Reading a helical surface: replacements in a small binder for a histidine kinase

The surface this binder covers is built from helices and is mostly greasy, rich in phenylalanine, leucine and isoleucine, with a few charged and polar residues among them. It belongs to a histidine kinase from Eubacteriales, and the sequence here may be one domain of it.

Target sequence: MVNLDKKILYEQLDNFQILRHDFLNYFQVIKGYLQLNMPDKALAYIDEVLVEIRPQQDIYKIGQKTLLGILLGWYFKLRLKGAEFVLDFPPEMKNEEFWLNHWQEEYALSFSGYTKDCLDLFVQGDQDVETLTAKIQFGVISGGFSCEFRLYKEDNLLEMNVYSTVYQKV

The binder is an 80-residue miniprotein.

Starting binder sequence: MSEKEIKIKITLKLFLLVLLFVELFSSDEDIKKRAKRISEYIKKNAPKGEQSILNAVSKELSELAKEFGLKDIIIKIIEE

Predicted starting complex, target first:
């Protein structure tokens, strides 16, 4: 099998280019509105951008780099499906030292597989994915972590999938 | 809202976008920490007055933005 760290690295490089391109495009649009003397449209667009980038800001707060890379890849794939990404996690997960005792390298493969299983929930049928919200909640477990994926259409829970590092220590 | 008030509000929010870009894409950890610090200063002090924040941070932000080719956008907004 291809080394998972190499796969995550390649995905991070791709995601880096996408995010950089998005930011440069944001700046060009803002500049365009200002050059056309349309400051109200520039302001409204900036407010829209600040809302749009919140999920990336939340992902970058995670203190474990491999997990961050997997989450970022997950985010971009959900974005391609038109789903909103909402991330919530305990504050201690921002701390790199927390992860010294809660991350093991085998978690990368199992968690990456879990994210793919969650993405497969979108491929069922021809539905309007732009109305979907993916809520992702992390929890602390001794020596590891848990993750709960909930897929909503408006306020209705459609699917749920749970990951726990307890089940991955075989 | 006056045209000047709109420009100041745009400038501060644009600063937040530039600072986020620097924080995400700089390879220099000192520069990332500076960007994060200035961003937090802007967010904390915004209720106290947008003009005073603009005066306090615009030089340092212009220097950070220069490294990433964003100086032209920021200079036009600051100077106008």
């Amino acid at each position: 099998m291809v080394n998972l760290d190499k796969k995550i690295l390649y995905e991070q490089l791709d995601n880096f280019q996408i995010l950089r391109h998005d930011f440069l495009n944001y700046f060009q649009v803002i500049k365009g509105y200002l050059q056309l003397n349309m400051p109200d449209k520039a302001l409204a667009y900036i407010d829209e951008v600040l809302v749009e980038i919140r999920p990336q800001q939340d992902i970058y707060k995670i203190g474990q780099k491999t997990l961050l890379g997997i989450l970022l890849g997950w985010y971009f794939k959900l974005r391609l499906k038109g789903a909103e990404f909402v991330l919530d996690f305990p504050p201690e997960m921002k701390n790199e030292e927390f992860w010294l005792n809660h991350w093991q390298e085998e978690y990368a493969l199992s968690f990456s597989g879990y994210t793919k299983d969650c993405l497969d929930l979108f491929v069922q049928g021809d539905q309007d994915v732009e109305t979907l919200t993916a809520k992702i909640q992390f929890g602390v477990i001794s020596g590891g972590f848990s993750c709960e994926f909930r897929l909503y259409k408006e306020d209705n829970l459609l699917e749920m999938n749970v990951y726990s590092t307890v089940y991955q220590k075989v | 809202m006056s045209e000047k008030e709109i420009k100041i509000k745009i400038t501060l929010k644009l600063f937040l976008l530039v600072l986020l870009f620097v924080e995400l894409f700089s390879s220099d950890e000192d520069i990332k920490k500076r960007a994060k610090r200035i961003s937090e200063y802007i967010k904390k002090n915004a209720p106290k007055g947008e003009q005073s924040i603009l005066n306090a941070v615009s030089k340092e932000l212009s220097e950070l933005a220069k490294e990433f080719g964003l100086k032209d956008i920021i200079i036009k907004i600051i100077e106008e």

Most of the starting contacts come from the binder's first helix. Its Leu17, Leu20 and Phe21 lie against target residues such as Phe23, Phe27, Leu50 and Ile53, while Ile6 and Ile10 reach the target's Pro39. Lys13 pairs with the target's Asp47. The fourth helix adds Leu70, Ile73 and Ile77, near the target's Phe27, Lys31 and Leu34.

Each step below tries one or more replacements on the incumbent, the best design so far. Structures and binding effects alike are computed, not measured, and may be mistaken.

Problem: In the first helix, Leu24 touches the target's Phe23 and Tyr60. Would one anticipate the Leu24Arg variant to bind the target less well than the incumbent?

Solution: Yes, much weaker binding is predicted, and Leu24 stays. The model finds no settled placement for the variant, so there are no new contacts to read and the cause stays open.

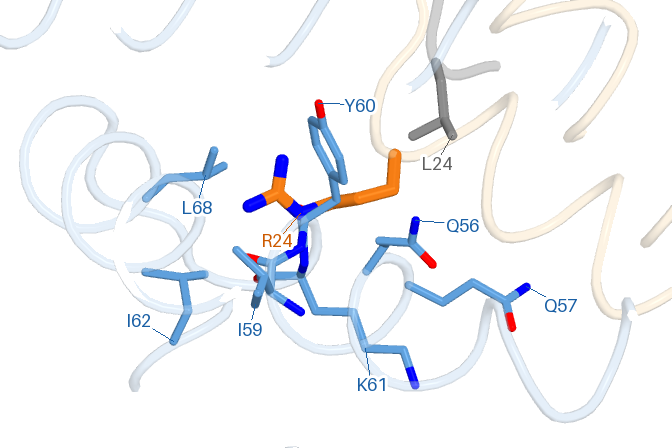
Binder replacement Leu24Arg, old side chain gray and new one orange, near the target's Gln56, Gln57 and Tyr60 in blue. Throughout, dashed lines are the polar contacts of just the one model drawn; the discussion ignores those that don't recur across predictions.

Problem: Lys76, in the fourth helix, only grazes the target's Gln35. Lys76Asn: keep or toss, binding-wise?

Solution: Toss; binding is predicted to worsen greatly. The modelled complex loses its definite arrangement. So slight a contact doesn't explain so large a fall.

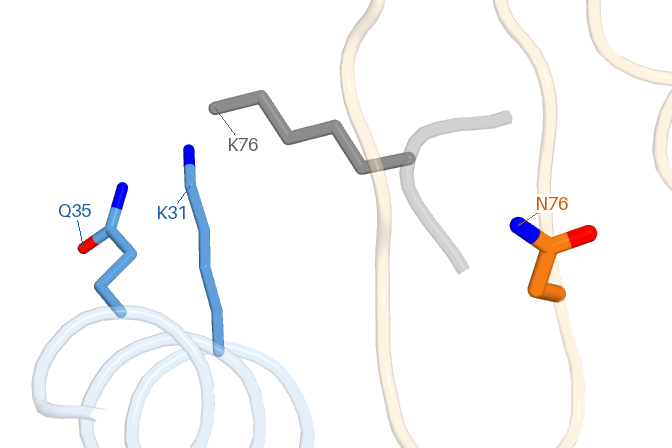
Binder replacement Lys76Asn near the target's Lys31 and Gln35.

Problem: Leu20, in the first helix, rests on the target's Phe23, Ile53 and Gln57. What is your verdict on Leu20Ile: a help, a hindrance, or neither for binding the target?

Solution: A help, by prediction, and Ile20 joins the incumbent. It touches the same three residues, and the binder's Phe25 now also meets the target's Phe23. Leucine and isoleucine are equally greasy and equal in size, so the gain probably lies in the branched shape.

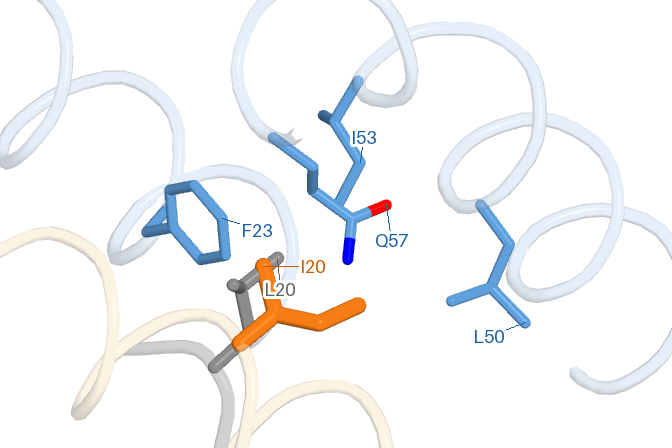
Binder replacement Leu20Ile near the target's Phe23, Ile53 and Gln57.

Problem: Three first-helix replacements come together: Ile6Phe, Ile10Leu and Phe21Tyr. Ile6 touches the target's Pro39; Ile10 touches its Leu34, Pro39 and Leu43; Phe21 touches its Phe23. Does the set hurt the binder's binding?

Solution: No, it is predicted to help, and all three are carried forward. Phe6 now covers the target's Pro39, Asp40 and Leu43, and Leu10 meets Pro39, Ala42 and Leu43. Tyr21 forms a hydrogen bond to the target's Arg20 and also touches Phe23, Leu24 and Phe27. Tyrosine's hydroxyl may help by adding a polar contact to an aromatic one, but the set can't say which replacement matters most.

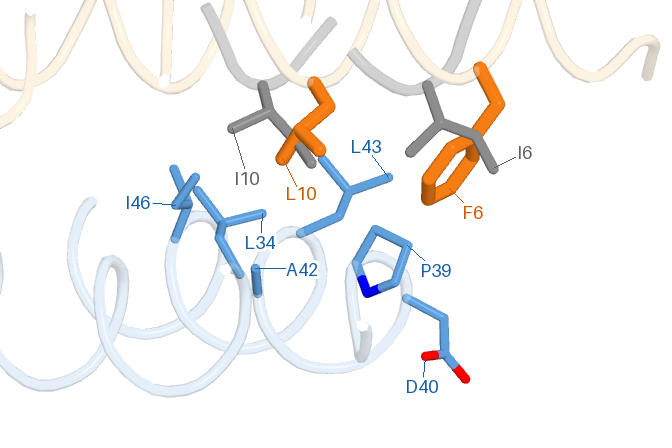
Binder replacements Ile6Phe and Ile10Leu near the target's Pro39, Asp40, Ala42 and Leu43.

Problem: Ile73, in the fourth helix, lies against the target's Lys31 and Leu34. Would one anticipate the Ile73Val variant to bind less well than the incumbent?

Solution: Yes, far weaker binding is predicted, so Ile73 stays. No dependable placement emerges. Valine is one carbon smaller and may fill the space less well, though that seems little to cause so large a drop.

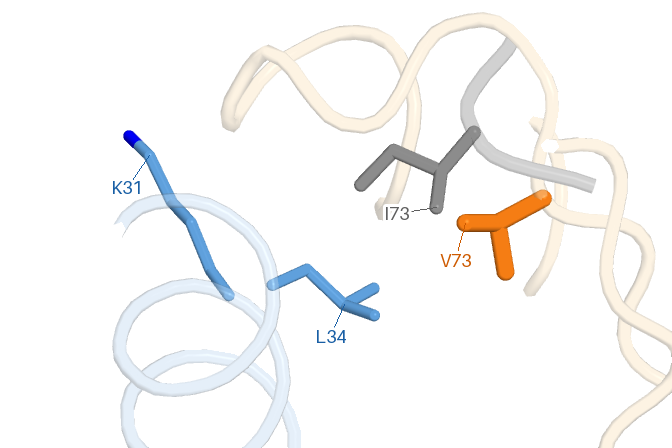
Binder replacement Ile73Val near the target's Lys31 and Leu34.

Problem: Tyr21Leu, Phe25Trp and Leu70Phe arrive together. Tyr21 bonds to the target's Arg20 and touches its Phe23, Leu24 and Phe27; Phe25 touches Phe16, Leu19, Arg20 and Phe23; Leu70 touches Phe27 and Lys31. Keep or toss, binding-wise?

Solution: Toss all three; a large loss is predicted. Leu21 keeps only the target's Phe23, Trp25 keeps Phe16 and Arg20, and Phe70 has no lasting contact. The binder's Phe68 also lets go of the target's Leu24 and Phe27. The lost contacts probably account for much of the fall, without showing which replacement is to blame.

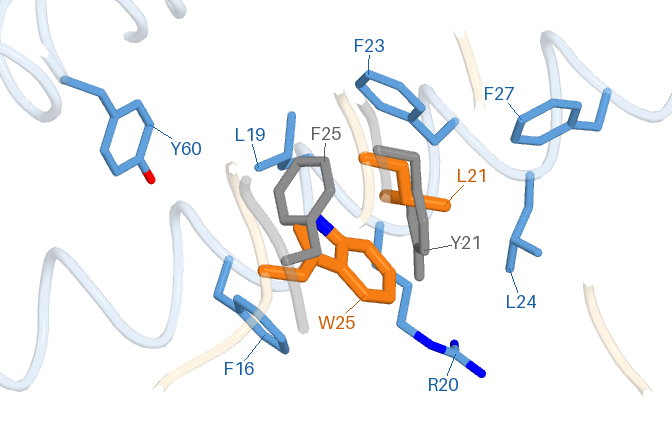
Binder replacements Tyr21Leu and Phe25Trp near the target's Phe16, Arg20, Phe23 and Phe27.

Problem: Now Ile20Tyr, Tyr21Glu and Phe25Ile. Ile20 sits on the target's Phe23, Ile53 and Gln57, while Tyr21 and Phe25 share its Arg20 and Phe23. Is the set a help, a hindrance, or neither?

Solution: A serious hindrance, by prediction; the incumbent stands. The model can't place this variant reliably. Glu21 could in principle attract the target's Arg20, but it gives up an aromatic ring among phenylalanines, which may cost more.

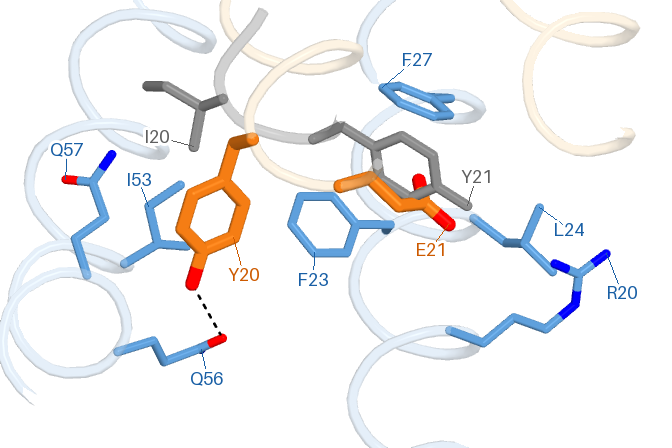
Binder replacements Ile20Tyr and Tyr21Glu near the target's Arg20, Phe23, Phe27 and Ile53.

Problem: Leu17 fills a greasy patch of the target formed by Phe27, Ile46, Val49 and Leu50. Does replacing it in the set Leu17Ala, Tyr21Lys and Phe25Leu hurt binding? Tyr21 and Phe25 have the same contacts as before.

Solution: Yes, it is predicted to hurt binding badly, and none is kept. Again the pose is too uncertain to read. Lys21 would put a positive charge near the target's positive Arg20, a likely handicap, but the three effects can't be separated.

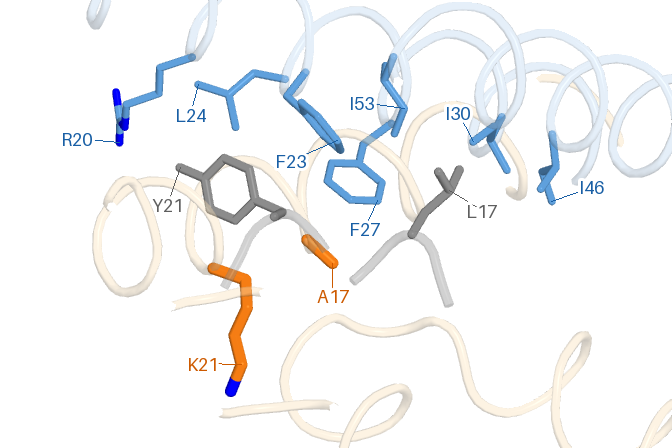
Binder replacements Leu17Ala and Tyr21Lys near the target's Arg20, Phe23, Phe27 and Ile46.

Problem: Leu10Phe, Leu17Tyr and Leu70Tyr put rings where leucines touch the target: Leu10 at Pro39, Ala42 and Leu43; Leu17 at Phe27, Ile46, Val49 and Leu50; Leu70 at Phe27 and Lys31. Would one anticipate weaker binding than the incumbent's?

Solution: Yes, much weaker binding is predicted, and the leucines remain. There is no trustworthy pose to inspect. The rings may simply be too bulky for the space leucine fills.

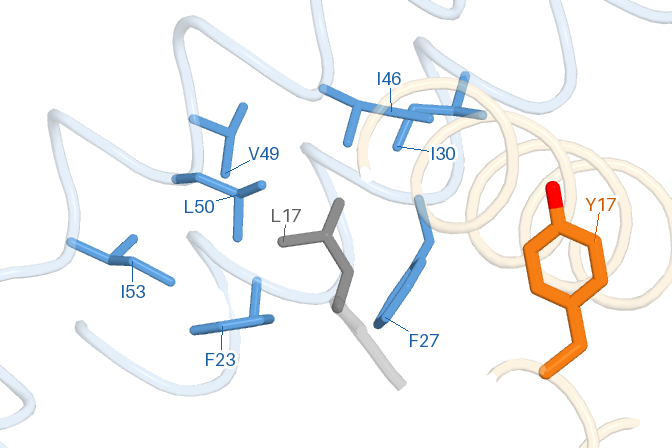
Binder replacement Leu17Tyr near the target's Phe27, Ile46, Val49 and Leu50.

Problem: Lys13 touches the target's Leu43 and forms a salt bridge with its Asp47. Lys13His: keep or toss?

Solution: Toss; binding is predicted to fall sharply. The variant's position can't be trusted in detail. Histidine is shorter and mostly uncharged at neutral pH, so it probably pairs less well with Asp47.

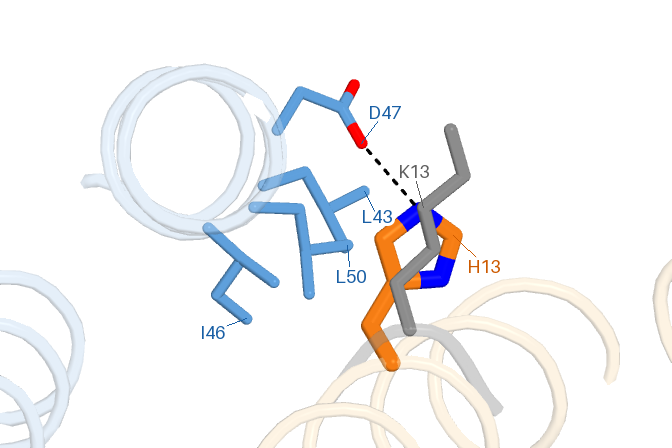
Binder replacement Lys13His near the target's Leu43, Ile46 and Asp47.

Problem: Leu16Gln, Leu24Arg and Ser62Ile come as a set. Leu16 and Ser62 have no lasting contact with the target, and Leu24 now touches only its Tyr60. A help, a hindrance, or neither?

Solution: A help, by prediction, and all three join the incumbent. Gln16 touches the target's Leu50; Arg24 keeps Tyr60 and adds hydrogen bonds to Gln56 and Gln57; Ile62 still touches nothing on the target. Arginine's polarity suits those glutamines, a plausible reason. Yet Leu24Arg alone fares badly on the starting design, so its value may depend on its surroundings.

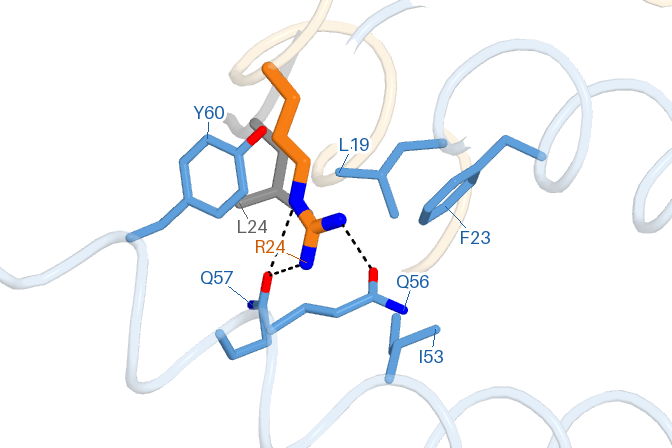
Binder replacement Leu24Arg near the target's Gln56, Gln57 and Tyr60.

Problem: Consider Phe6Tyr, Ile20Lys and Arg24Lys. Phe6 covers the target's Pro39, Asp40 and Leu43; Ile20 covers Phe23, Ile53 and Gln57; Arg24 bonds to Gln56 and Gln57 and touches Tyr60. Does the set hurt binding?

Solution: Yes, it is predicted to hurt binding, though less drastically than many sets before it. Tyr6 gains hydrogen bonds to the target's Asp40 and to the backbone of Pro39 and Asp40, and Lys20 adds Leu50. Lys24, however, keeps Tyr60 but loses both glutamine bonds. That loss may outweigh the gains. The incumbent is unchanged.

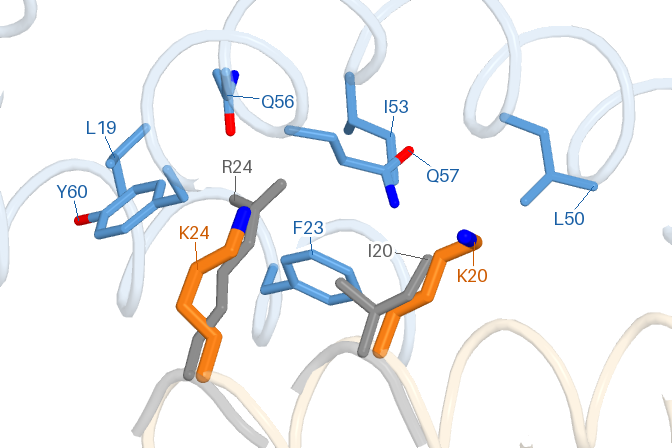
Binder replacements Ile20Lys and Arg24Lys near the target's Phe23, Ile53, Gln56 and Gln57.

Problem: Phe6Asn, Leu70Trp and Ile73Asp span both helices. Phe6 covers the target's Pro39, Asp40 and Leu43; Leu70 covers Phe27 and Lys31; Ile73 covers Lys31, Leu34 and Gln35. Is weaker binding than the incumbent's to be anticipated?

Solution: Yes, far weaker binding is predicted, and the set is dropped. Asp73 does gain a salt bridge with the target's Lys31, but it loses Leu34 and Gln35. Asn6 scarcely reaches Asp40, and Trp70 keeps only Phe27. One new charge pair probably can't repay so much lost greasy contact.

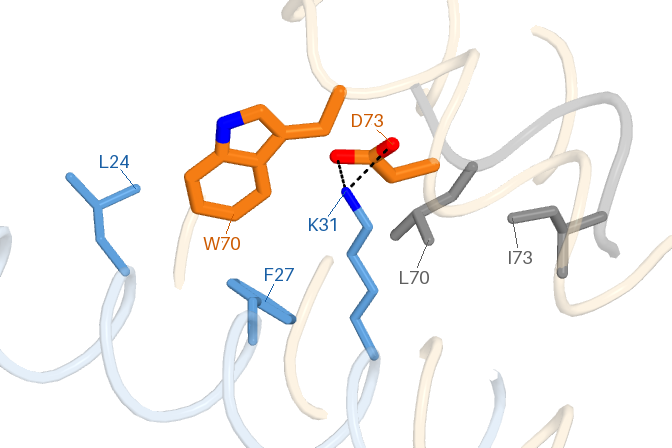
Binder replacements Leu70Trp and Ile73Asp near the target's Phe27 and Lys31.

Problem: Leu17 is now changed by itself, from its place on the target's Phe27, Ile46, Val49 and Leu50. Leu17Val: keep or toss?

Solution: Toss; binding is predicted to worsen, though not drastically. Val17 gains the target's Phe23 but loses Ile46, and the binder's Leu14 loses Phe27. The smaller side chain probably fills the patch less fully.

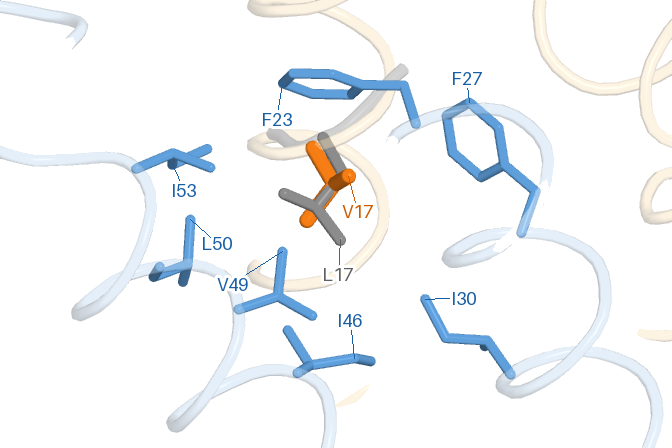
Binder replacement Leu17Val near the target's Phe23, Phe27, Ile46 and Leu50.

Problem: Lys13Met, Gln16Asp and Glu67Trp are next. Lys13 pairs with the target's Asp47 and touches Leu43, Gln16 touches Leu50, and Glu67, in the third helix, just brushes Arg20. A help, a hindrance, or neither?

Solution: A severe hindrance, by prediction; all three are rejected. The variant's pose is left unresolved. Methionine has no charge to offer Asp47, which may be part of the trouble.

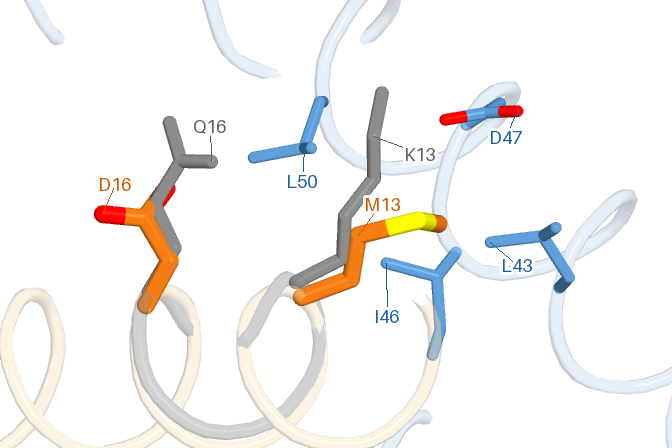
Binder replacements Lys13Met and Gln16Asp near the target's Leu43, Asp47 and Leu50.

Problem: Leu17Val returns with Ile20Met and Tyr21Phe. The old residues cover the target's greasy stretch from Phe23 to Ile53, and Tyr21 bonds to Arg20. Does this set hurt binding?

Solution: Yes, badly, according to the prediction, and more than Leu17Val alone. Val17 keeps only the target's Phe27. Met20 gains Leu50 but loses Phe23, and Phe21 keeps only Phe23. Without its hydroxyl, Phe21 can't make the bond to Arg20, a likely part of the extra cost. The incumbent stays.

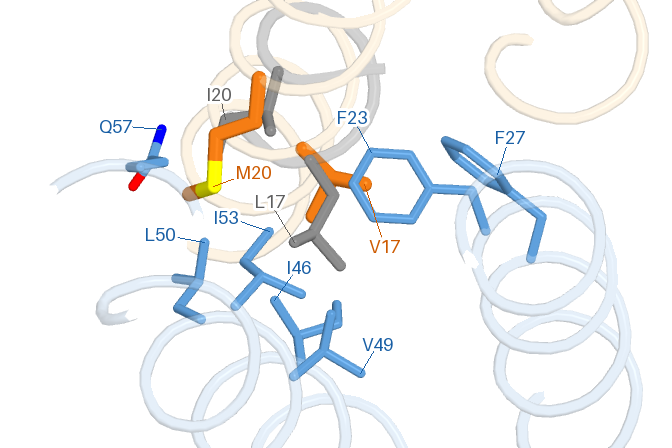
Binder replacements Leu17Val and Ile20Met near the target's Phe23, Phe27, Leu50 and Ile53.

Problem: Lys13Ile, Val18Ala and Glu67Pro are made together. Lys13 pairs with the target's Asp47, Val18 touches Phe27, and Glu67 brushes Arg20. Would one anticipate weaker binding than the incumbent's?

Solution: Yes, much weaker binding is predicted, so none is adopted. No firm pose is available. Proline tends to disrupt helices, and position 67 lies in one, but the loss of Lys13's charge may matter too.

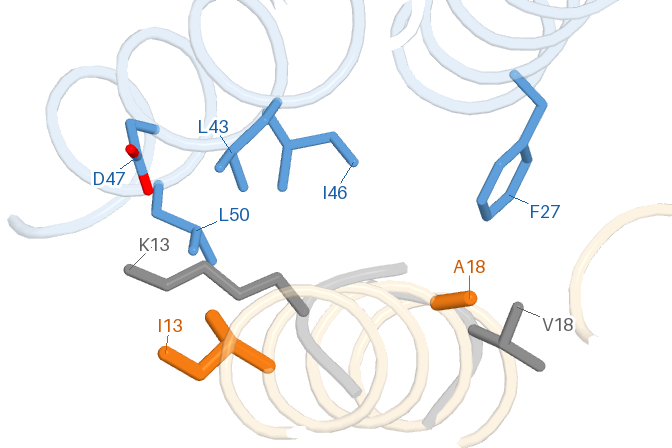
Binder replacements Lys13Ile and Val18Ala near the target's Phe27, Leu43 and Asp47.

Problem: Phe6Leu, Leu10Lys and Leu17Lys alter three greasy contacts: Phe6 with the target's Pro39, Asp40 and Leu43; Leu10 with Pro39, Ala42 and Leu43; Leu17 with Phe27, Ile46, Val49 and Leu50. Keep or toss?

Solution: Toss; a large loss of binding is predicted. The model settles on no clear pose. Two lysines would bring charge into greasy surroundings, a probable penalty.

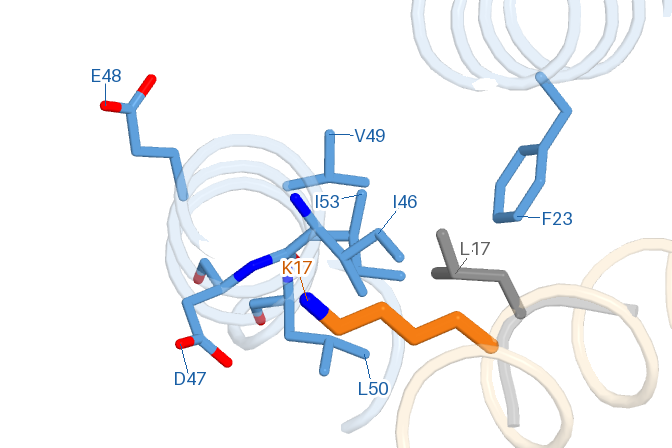
Binder replacement Leu17Lys near the target's Ile46, Asp47, Val49 and Leu50.

The best design overall is therefore the incumbent left by the set Leu16Gln, Leu24Arg and Ser62Ile, which also carries Ile6Phe, Ile10Leu, Leu20Ile and Phe21Tyr. It is predicted to bind far better than the starting design.

Final binder sequence: MSEKEFKIKLTLKLFQLVLIYVERFSSDEDIKKRAKRISEYIKKNAPKGEQSILNAVSKELIELAKEFGLKDIIIKIIEE

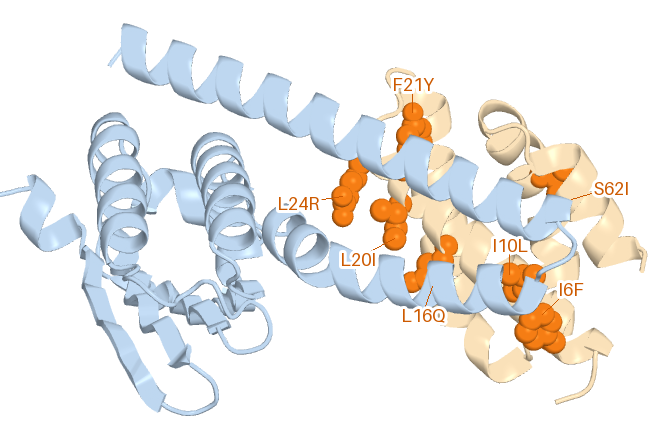
The whole final complex, target pale blue and binder pale orange, with side chains that differ from the start as orange spheres.

What does this target want from a binder? The predictions favor a first helix that is greasy where it meets the target's phenylalanines, leucines and isoleucines. Leucine at 17 is the clearest case, since valine alone weakens predicted binding, and alanine, tyrosine and lysine appear only in failing sets. Isoleucine at 20 beats leucine in a direct comparison. Phenylalanine at 6, leucine at 10 and tyrosine at 21 are favored as a group, so their separate shares are unknown. Phenylalanine at 25 outlasts every set that replaces it.

Charge has its own places. Lysine at 13, facing the target's Asp47, is strongly favored over histidine. Arginine at 24 suits the target's Gln56 and Gln57 in the final design, but not when added alone to the starting one. In the fourth helix, the predictions favor isoleucine at 73, even over valine, and leucine at 70, where larger rings appear only in failing sets. Lysine at 76 also looks worth keeping, for reasons its contacts don't reveal.

What to avoid, then, is shrinking the greasy side chains at 17 and 73, giving up the positive charge at 13, and, with less certainty because the evidence comes from mixed sets, placing charge at 10 or 17.